Substitution by substitution: a nanobody against a cystatin domain-containing protein

The target is a cystatin domain-containing protein from Actinopteri, and its sequence is: MLLLFSGLCLCSIVSCQRYTSVPGSPYNISTDNKGVLKAVLHGAYSFNNQTNDAFLFKPSAIEKAERQLVKGFKYILEVDLSRTVCLKKRHKEADLANCKFQPDGLLQQTFHCDFEVWTMPWLRFMKTTYFVCSPSD
The starting binder is a nanobody, its residues numbered sequentially along the chain: QVKLEESGGGLVQAGGSLRLSCAASGRTRSIAIMGWFRQTPGKERELVAAILWYFPGTHYADSVKGRFTISRDNAKSTVYLQMNSLKPEDTAVYYCAAIRIKKRETYWGPGTQVTVSS

This is the structural model for those sequences.
Amino acid sequence: MLLLFSGLCLCSIVSCQRYTSVPGSPYNISTDNKGVLKAVLHGAYSFNNQTNDAFLFKPSAIEKAERQLVKGFKYILEVDLSRTVCLKKRHKEADLANCKFQPDGLLQQTFHCDFEVWTMPWLRFMKTTYFVCSPSD
Amino acid sequence: QVKLEESGGGLVQAGGSLRLSCAASGRTRSIAIMGWFRQTPGKERELVAAILWYFPGTHYADSVKGRFTISRDNAKSTVYLQMNSLKPEDTAVYYCAAIRIKKRETYWGPGTQVTVSS
């Protein structure tokens, strides 16, 4: 029974199994929150680093955000990522904010994603512990 | 919306193998995870294995690691469970599951019986 905190997204698959301990319950947090925005961006970096697309993807919507007190914070995020016009091999992660979205057409693509991002700000530590995505319509 | 149909269950002697299949039809494009659960009478349904649909990634229950392998064929919208070195305790109804991210909708198949005799 050990798809505990980090497996919460997979809990839909294992919904019949309950985690044995959680330091605090997740709670809703504003999608405008500065920590949320930073965590969403980190999630996008993780997506781009682990996918083979020629272009960078960038957050196009934050649908929902929850935060959980652990050792630090765990952000549980529902985010849309959309393809940009920026080629991965010509651009760094830091350029992402300046990347424009692909126009409507053959190159337009959006993914719906769940991210889990764990941070201990006092250690300057941030890690995307998992993500799962599927294409949008 | 999404229909799941399992096949490949049956009776097998301990140490034997079975391969389960689960075909998905309907609005399957937004399915993000597929997997297998099993249930015996009087017990809660338990996860056996799961696979990410659009990205590399699998997960197995400890009780089946090294014996079971989950795989997928996206072109056929089908997930497979190869079950080797079967034990009597693997006897259960095996259910296919498919999960959309949005609304956290889970779709279940009707289940297929796997019986492992001594």
Every structure and every binding outcome described here is computed; none has been measured.

Could you give me your verdict on R104N, made on the starting design: a help, a hindrance, or neither for binding the target?

Prediction: A hindrance, and a large one. The starting design remains the current lead. R104 sits in CDR3, where it only grazes the target's S12. With N104, the model no longer settles on a reliable placement, so no new contacts can be described. Asparagine is shorter and lacks arginine's positive charge, which may matter here, but so light a contact does not explain so large a drop.

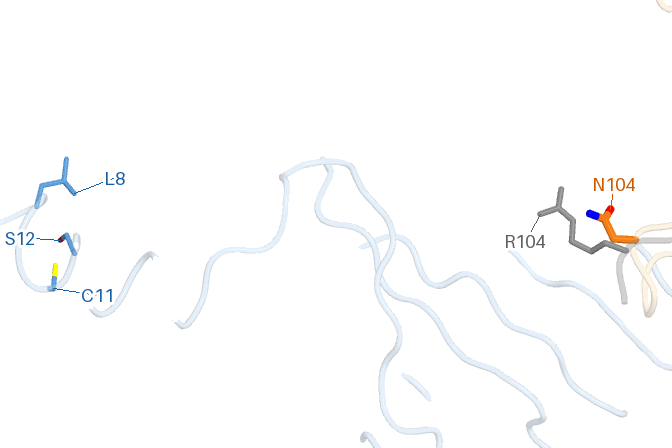
Close-up of R104N, with the old side chain in gray, the new one in orange and target residues L8, C11 and S12 in blue. Each close-up shows one of several predicted models, with close polar atoms joined by dashes; the text goes by what most predictions agree on, which may be fewer bonds.

Is the R29S/I101Y variant of the current lead worth synthesizing if my goal is tighter binding?

Prediction: No, it probably binds far worse. The lead is unchanged. R29, in CDR1, lies against the target's P135 and its side chain hydrogen-bonds to the backbone of S136. I101, in CDR3, touches D114, V132 and C133. After the double substitution neither position has a dependable modelled placement. Serine is too small and uncharged to replace arginine's reach, and tyrosine is bulkier than isoleucine, so either could be at fault. This step cannot separate them.

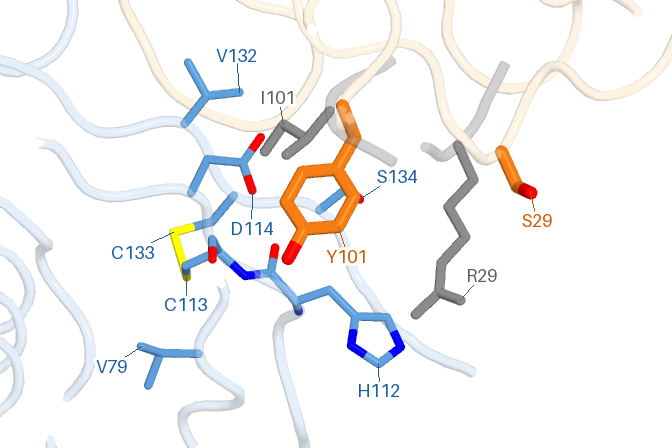
Close-up of R29S and I101Y with target residues V79, H112, C113, D114, V132, C133 and S134.

If you tried F55I/I101L in the current lead, what outcome for binding would you anticipate?

Prediction: An improvement. Both substitutions are carried forward, and this becomes the current lead. In CDR2, F55 touches the target's F47, T51, F111, F131 and C133; I55 keeps F47, T51 and F131. In CDR3, L101 keeps I101's contacts with D114, V132 and C133 and adds H112 and C113. The binder also shifts: Y54 gains F111, while R27 loses its salt bridge with D137 and the backbone of S30 loses its hydrogen bond to S134. The gains around L101 and Y54 may outweigh those losses, though the credit belongs to the pair, not to either substitution alone.

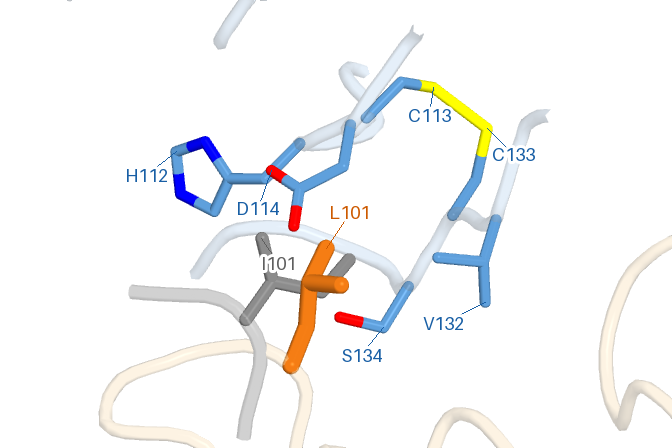
Close-up of I101L with target residues H112, C113, D114, V132, C133 and S134.

If we swap S30R into the current lead, does the binder hold onto the target any differently?

Prediction: Yes, it loses hold. S30 stays in the lead. This CDR1 serine makes only marginal contact with the target's S134. R30 reaches D137 and forms a salt bridge with it, and K102 elsewhere in the binder gains one with E63. Against that, H59 loses its contact with L10. On paper the trade looks favorable, so the contacts do not explain the decline. A new salt bridge in a model is no guarantee of better predicted binding.

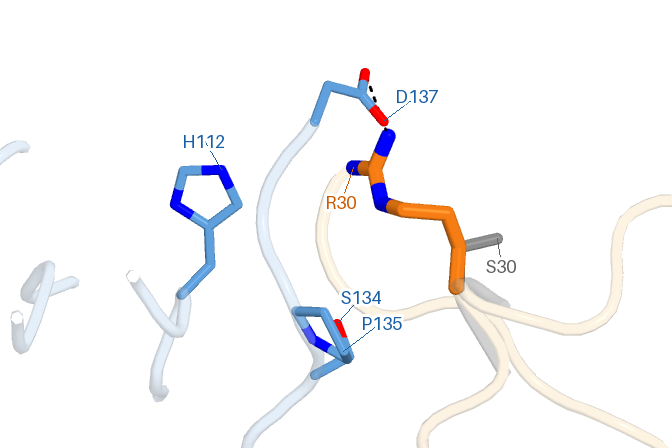
Close-up of S30R with target residues H112, S134, P135 and D137.

Could you give me your verdict on A50V/Y54L in the current lead: a help, a hindrance, or neither?

Prediction: A hindrance, again a large one. The lead is kept as it was. Both positions are in CDR2. A50 has a slight contact with the target's F5, while Y54 lies against F111, S134 and P135. With V50 and L54 together, the model gives no trustworthy placement for either. Leucine is greasy but has no aromatic ring, which may cost something beside F111. The added bulk of V50 could also contribute, and this step does not tell them apart.

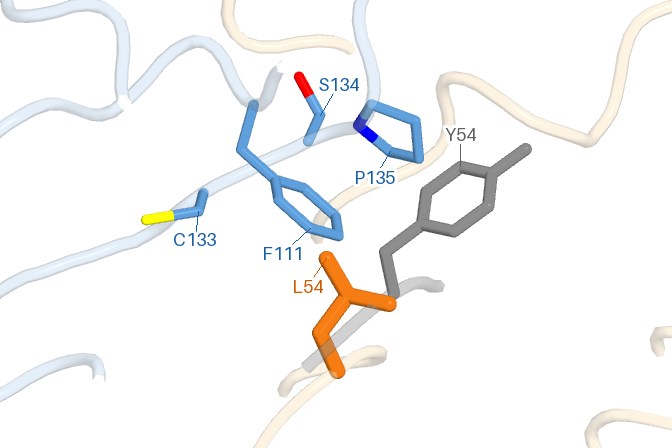
Close-up of Y54L with target residues F111, C133, S134 and P135.

Is the L52F/R104K variant of the current lead worth synthesizing if my goal is tighter binding?

Prediction: No, it probably binds worse. Neither substitution is carried forward. L52, in CDR2, brushes the target's F131 and V132; F52 makes fuller contact with M1 and V132. In CDR3, R104 has a salt bridge with D114, and K104 keeps it. The binder shifts and H59 loses L10. The larger phenylalanine may force that shift at some cost, but this is tentative, since two substitutions arrived together.

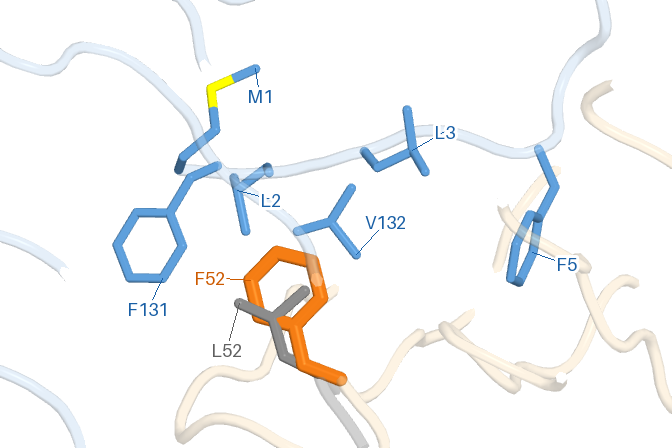
Close-up of L52F with target residues M1, L2, L3, F5, F131 and V132.

If you tried I33Y/L101M in the current lead, what outcome for binding would you anticipate?

Prediction: A steep decline. I33 and L101 both stay. I33, in CDR1, touches the target's V132. L101, in CDR3, touches H112, C113, D114, V132 and C133. No reliable arrangement emerges for Y33 or M101. Tyrosine is larger and more polar than isoleucine, which may suit the spot by V132 poorly. Methionine, though, is also a change at a well-connected position, so the blame stays shared.

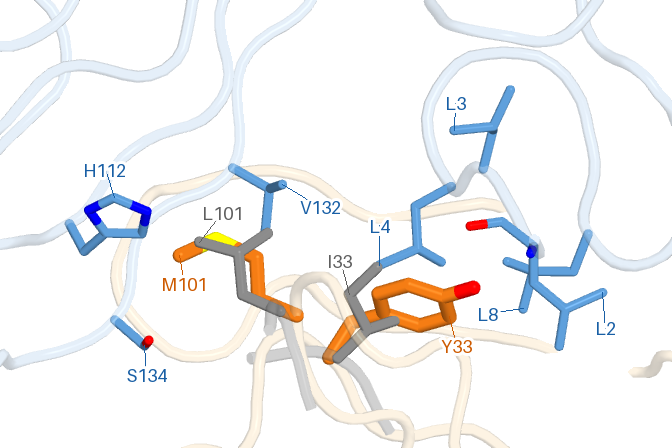
Close-up of I33Y and L101M with target residues L2, L3, L4, L8, H112, V132 and S134.

If we swap L101K into the current lead, does the binder hold onto the target any differently?

Prediction: Yes, it loses hold badly. L101 stays in the lead. This time the CDR3 position is changed alone. The leucine lies against H112, C113, D114, V132 and C133 of the target, and K101 has no dependable modelled placement there. A likely reason is that lysine puts a charge where an oily side chain had been meeting V132 and C133. The nearby acidic D114 does not appear to rescue it.

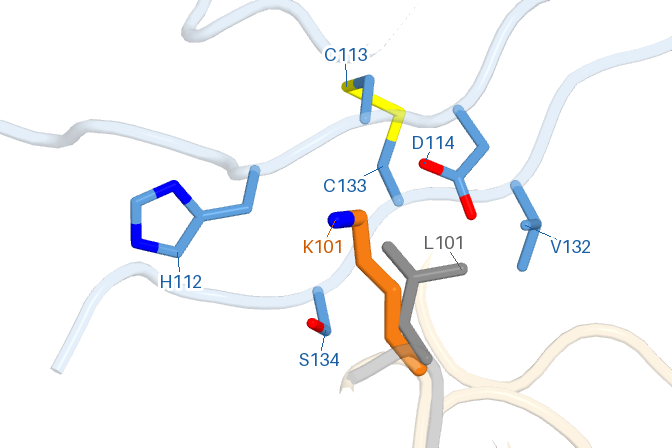
Close-up of L101K with target residues H112, C113, D114, V132, C133 and S134.

Could you give me your verdict on W53M in the current lead: a help, a hindrance, or neither?

Prediction: A help. M53 is carried forward into a new current lead. W53 is in CDR2, yet it has no lasting contact with the target, and neither does M53. The binder shifts, and the one listed contact change is a loss, that of H59 with L10. The contacts therefore do not explain the gain. What the step does suggest is that a large aromatic side chain is not needed at this position.

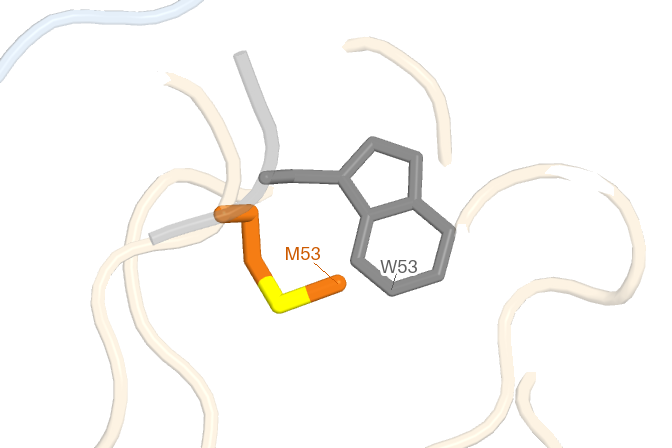
Close-up of W53M, with no target residue close enough to be drawn.

Is the Y54M variant of the current lead worth synthesizing if my goal is tighter binding?

Prediction: No, it probably binds far worse. Y54 is retained. In CDR2, this tyrosine touches the target's F111, S134 and P135, and M54 cannot be placed with any confidence. Methionine is flexible and oily but has no aromatic ring, so the ring may be what the site needs. The earlier A50V/Y54L result fits that reading, and here Y54 is the only position changed.

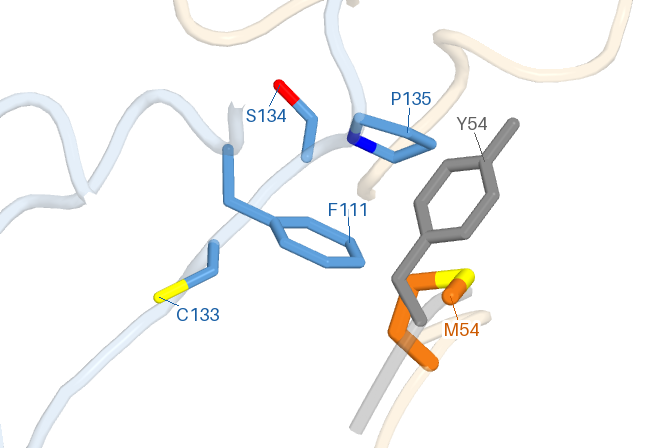
Close-up of Y54M with target residues F111, C133, S134 and P135.

If you tried R100P in the current lead, what outcome for binding would you anticipate?

Prediction: A large decline. R100 remains. This CDR3 arginine has only a faint contact with the target's D137, and P100 has no lasting contact at all. The binder shifts, and A50 gains F5. Losing a positive charge near an acidic residue may hurt, but the contact was so light that it hardly accounts for the size of the fall.

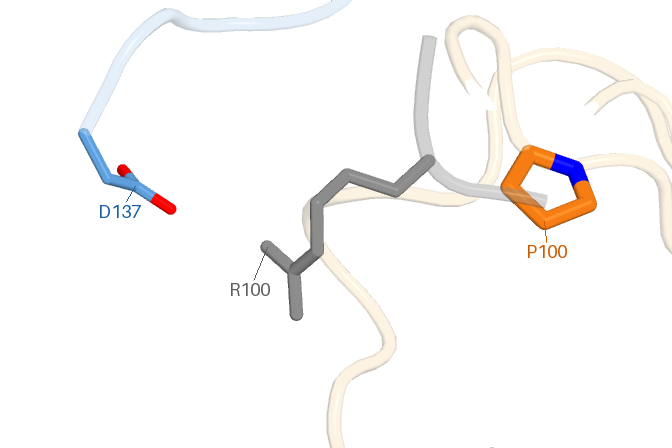
Close-up of R100P with target residue D137.

If we swap I55F/L101I into the current lead, does the binder hold onto the target any differently?

Prediction: Yes, it loses hold. I55 and L101 stay. The pair restores the starting design's residues at both positions, now beside M53. F55 keeps I55's contacts with the target's F47, T51 and F131 and adds C133. I101 keeps H112, C113, D114 and V132 but gives up C133. The binder shifts, S30 gains a hydrogen bond to D137, and Y54 loses F111. That last loss may matter most, given how poorly Y54 tolerates change. The result again favors I55 and L101 as a pair, without saying which contributes more.

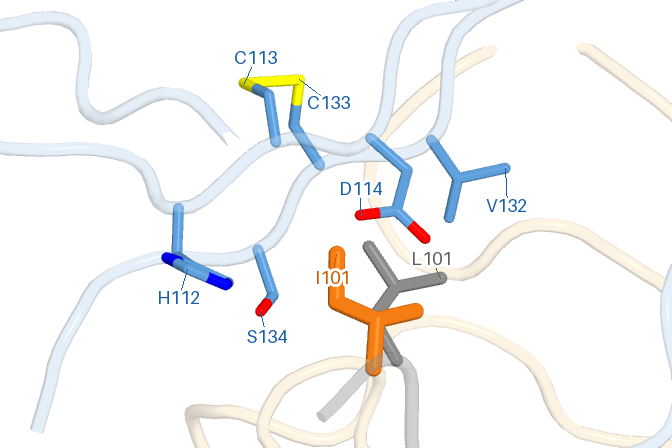
Close-up of L101I with target residues H112, C113, D114, V132, C133 and S134.

Could you give me your verdict on R104K in the current lead: a help, a hindrance, or neither?

Prediction: Neither, really. The lead keeps R104. The arginine lightly touches the target's D114; K104 lightly touches both E78 and D114, with some shift of the binder. Both side chains are positively charged and both target residues are acidic, which probably explains the tolerance. It also fits the large predicted loss with the uncharged N104.

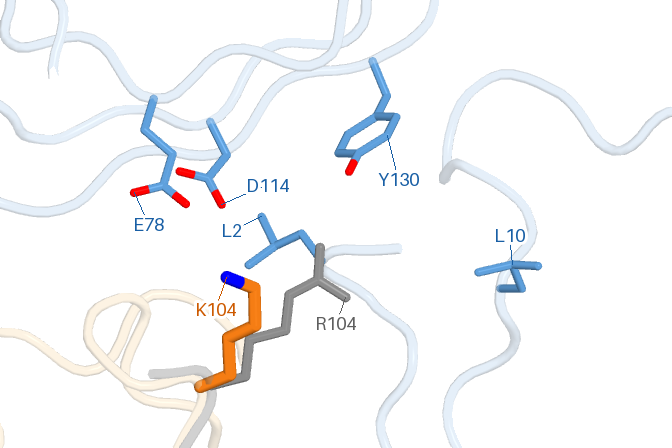
Close-up of R104K with target residues L2, L10, E78, D114 and Y130.

Is the S30G variant of the current lead worth synthesizing if my goal is tighter binding?

Prediction: Probably not; binding looks unchanged. S30 stays. The hydrogen bond from this CDR1 position to the target's S134 is made by the binder's backbone, and G30 keeps it. Since glycine has no side chain to offer, the serine side chain probably contributes little.

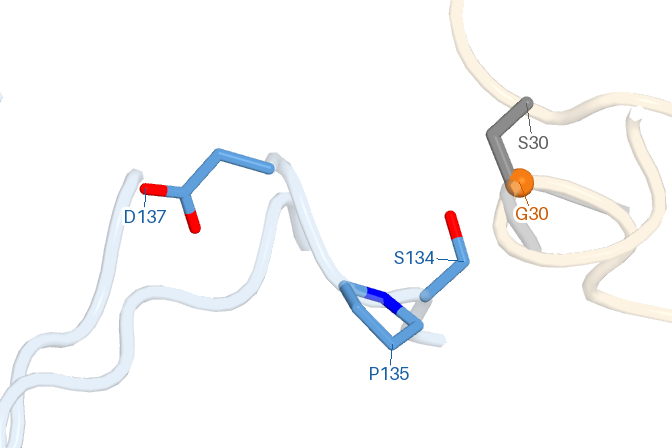
Close-up of S30G with target residues S134, P135 and D137.

If you tried I33Q in the current lead, what outcome for binding would you anticipate?

Prediction: A large decline. I33 stays. The isoleucine touches the target's V132. Q33 instead meets S12 and I13, and its side chain hydrogen-bonds to both S12 and the backbone of I13. The binder shifts, and A50 and I99 each gain I13. Despite more contacts, the prediction is much poorer, perhaps because a polar side chain has replaced an oily one that suited V132.

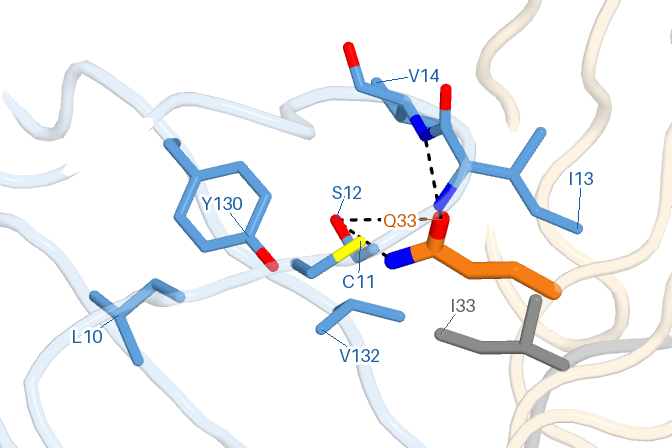
Close-up of I33Q with target residues L10, C11, S12, I13, V14, Y130 and V132.

If we swap I99Y into the current lead, does the binder hold onto the target any differently?

Prediction: Yes, it holds on better. Y99 is carried forward. I99, in CDR3, has no lasting contact with the target, whereas Y99 lies against L2 and F5 as the binder shifts. A larger, aromatic side chain probably gives this position something to offer those two oily residues.

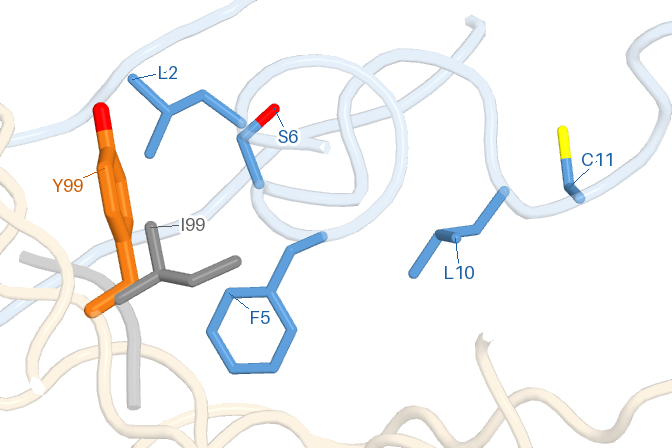
Close-up of I99Y with target residues L2, F5, S6, L10 and C11.

That last lead is the best design overall, predicted to bind far better than the start. It carries F55I, I101L, W53M and I99Y: QVKLEESGGGLVQAGGSLRLSCAASGRTRSIAIMGWFRQTPGKERELVAAILMYIPGTHYADSVKGRFTISRDNAKSTVYLQMNSLKPEDTAVYYCAAYRLKKRETYWGPGTQVTVSS

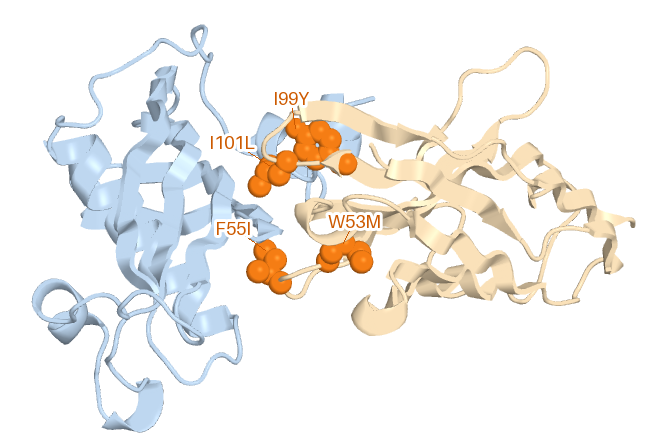
The whole final complex, with the target in pale blue, the binder in pale orange and the side chains that differ from the start as orange spheres.

What does this target want from a binder? The predictions favor oily side chains at the center of the contact. L101 meets the target's H112, D114, V132 and C133, and lysine there is strongly disfavored. I33 touches F5 and V132, and the polar glutamine is a poor substitute; tyrosine also fared badly, though only alongside L101M. I55 meets F47, T51 and F131, and its value is shown only together with L101.

Aromatic rings are favored at two places: Y54, against F111, S134 and P135, and Y99, against L2 and F5. Methionine is a poor replacement for Y54. Position 53 appears not to need its original tryptophan, though the reason for M53's gain is unclear.

At position 104, keep a positive charge facing the acidic E78 and D114; arginine and lysine look interchangeable when swapped alone. R29 is worth keeping too, as it touches P135 and forms a salt bridge with D137 in the final model, although its only test was a joint one. Avoid proline at position 100. At position 30, small residues serve equally well and arginine does not help, even with its extra salt bridge. That is a useful caution: the predictions do not simply reward more contacts, but favor side chains whose character matches the residues they meet.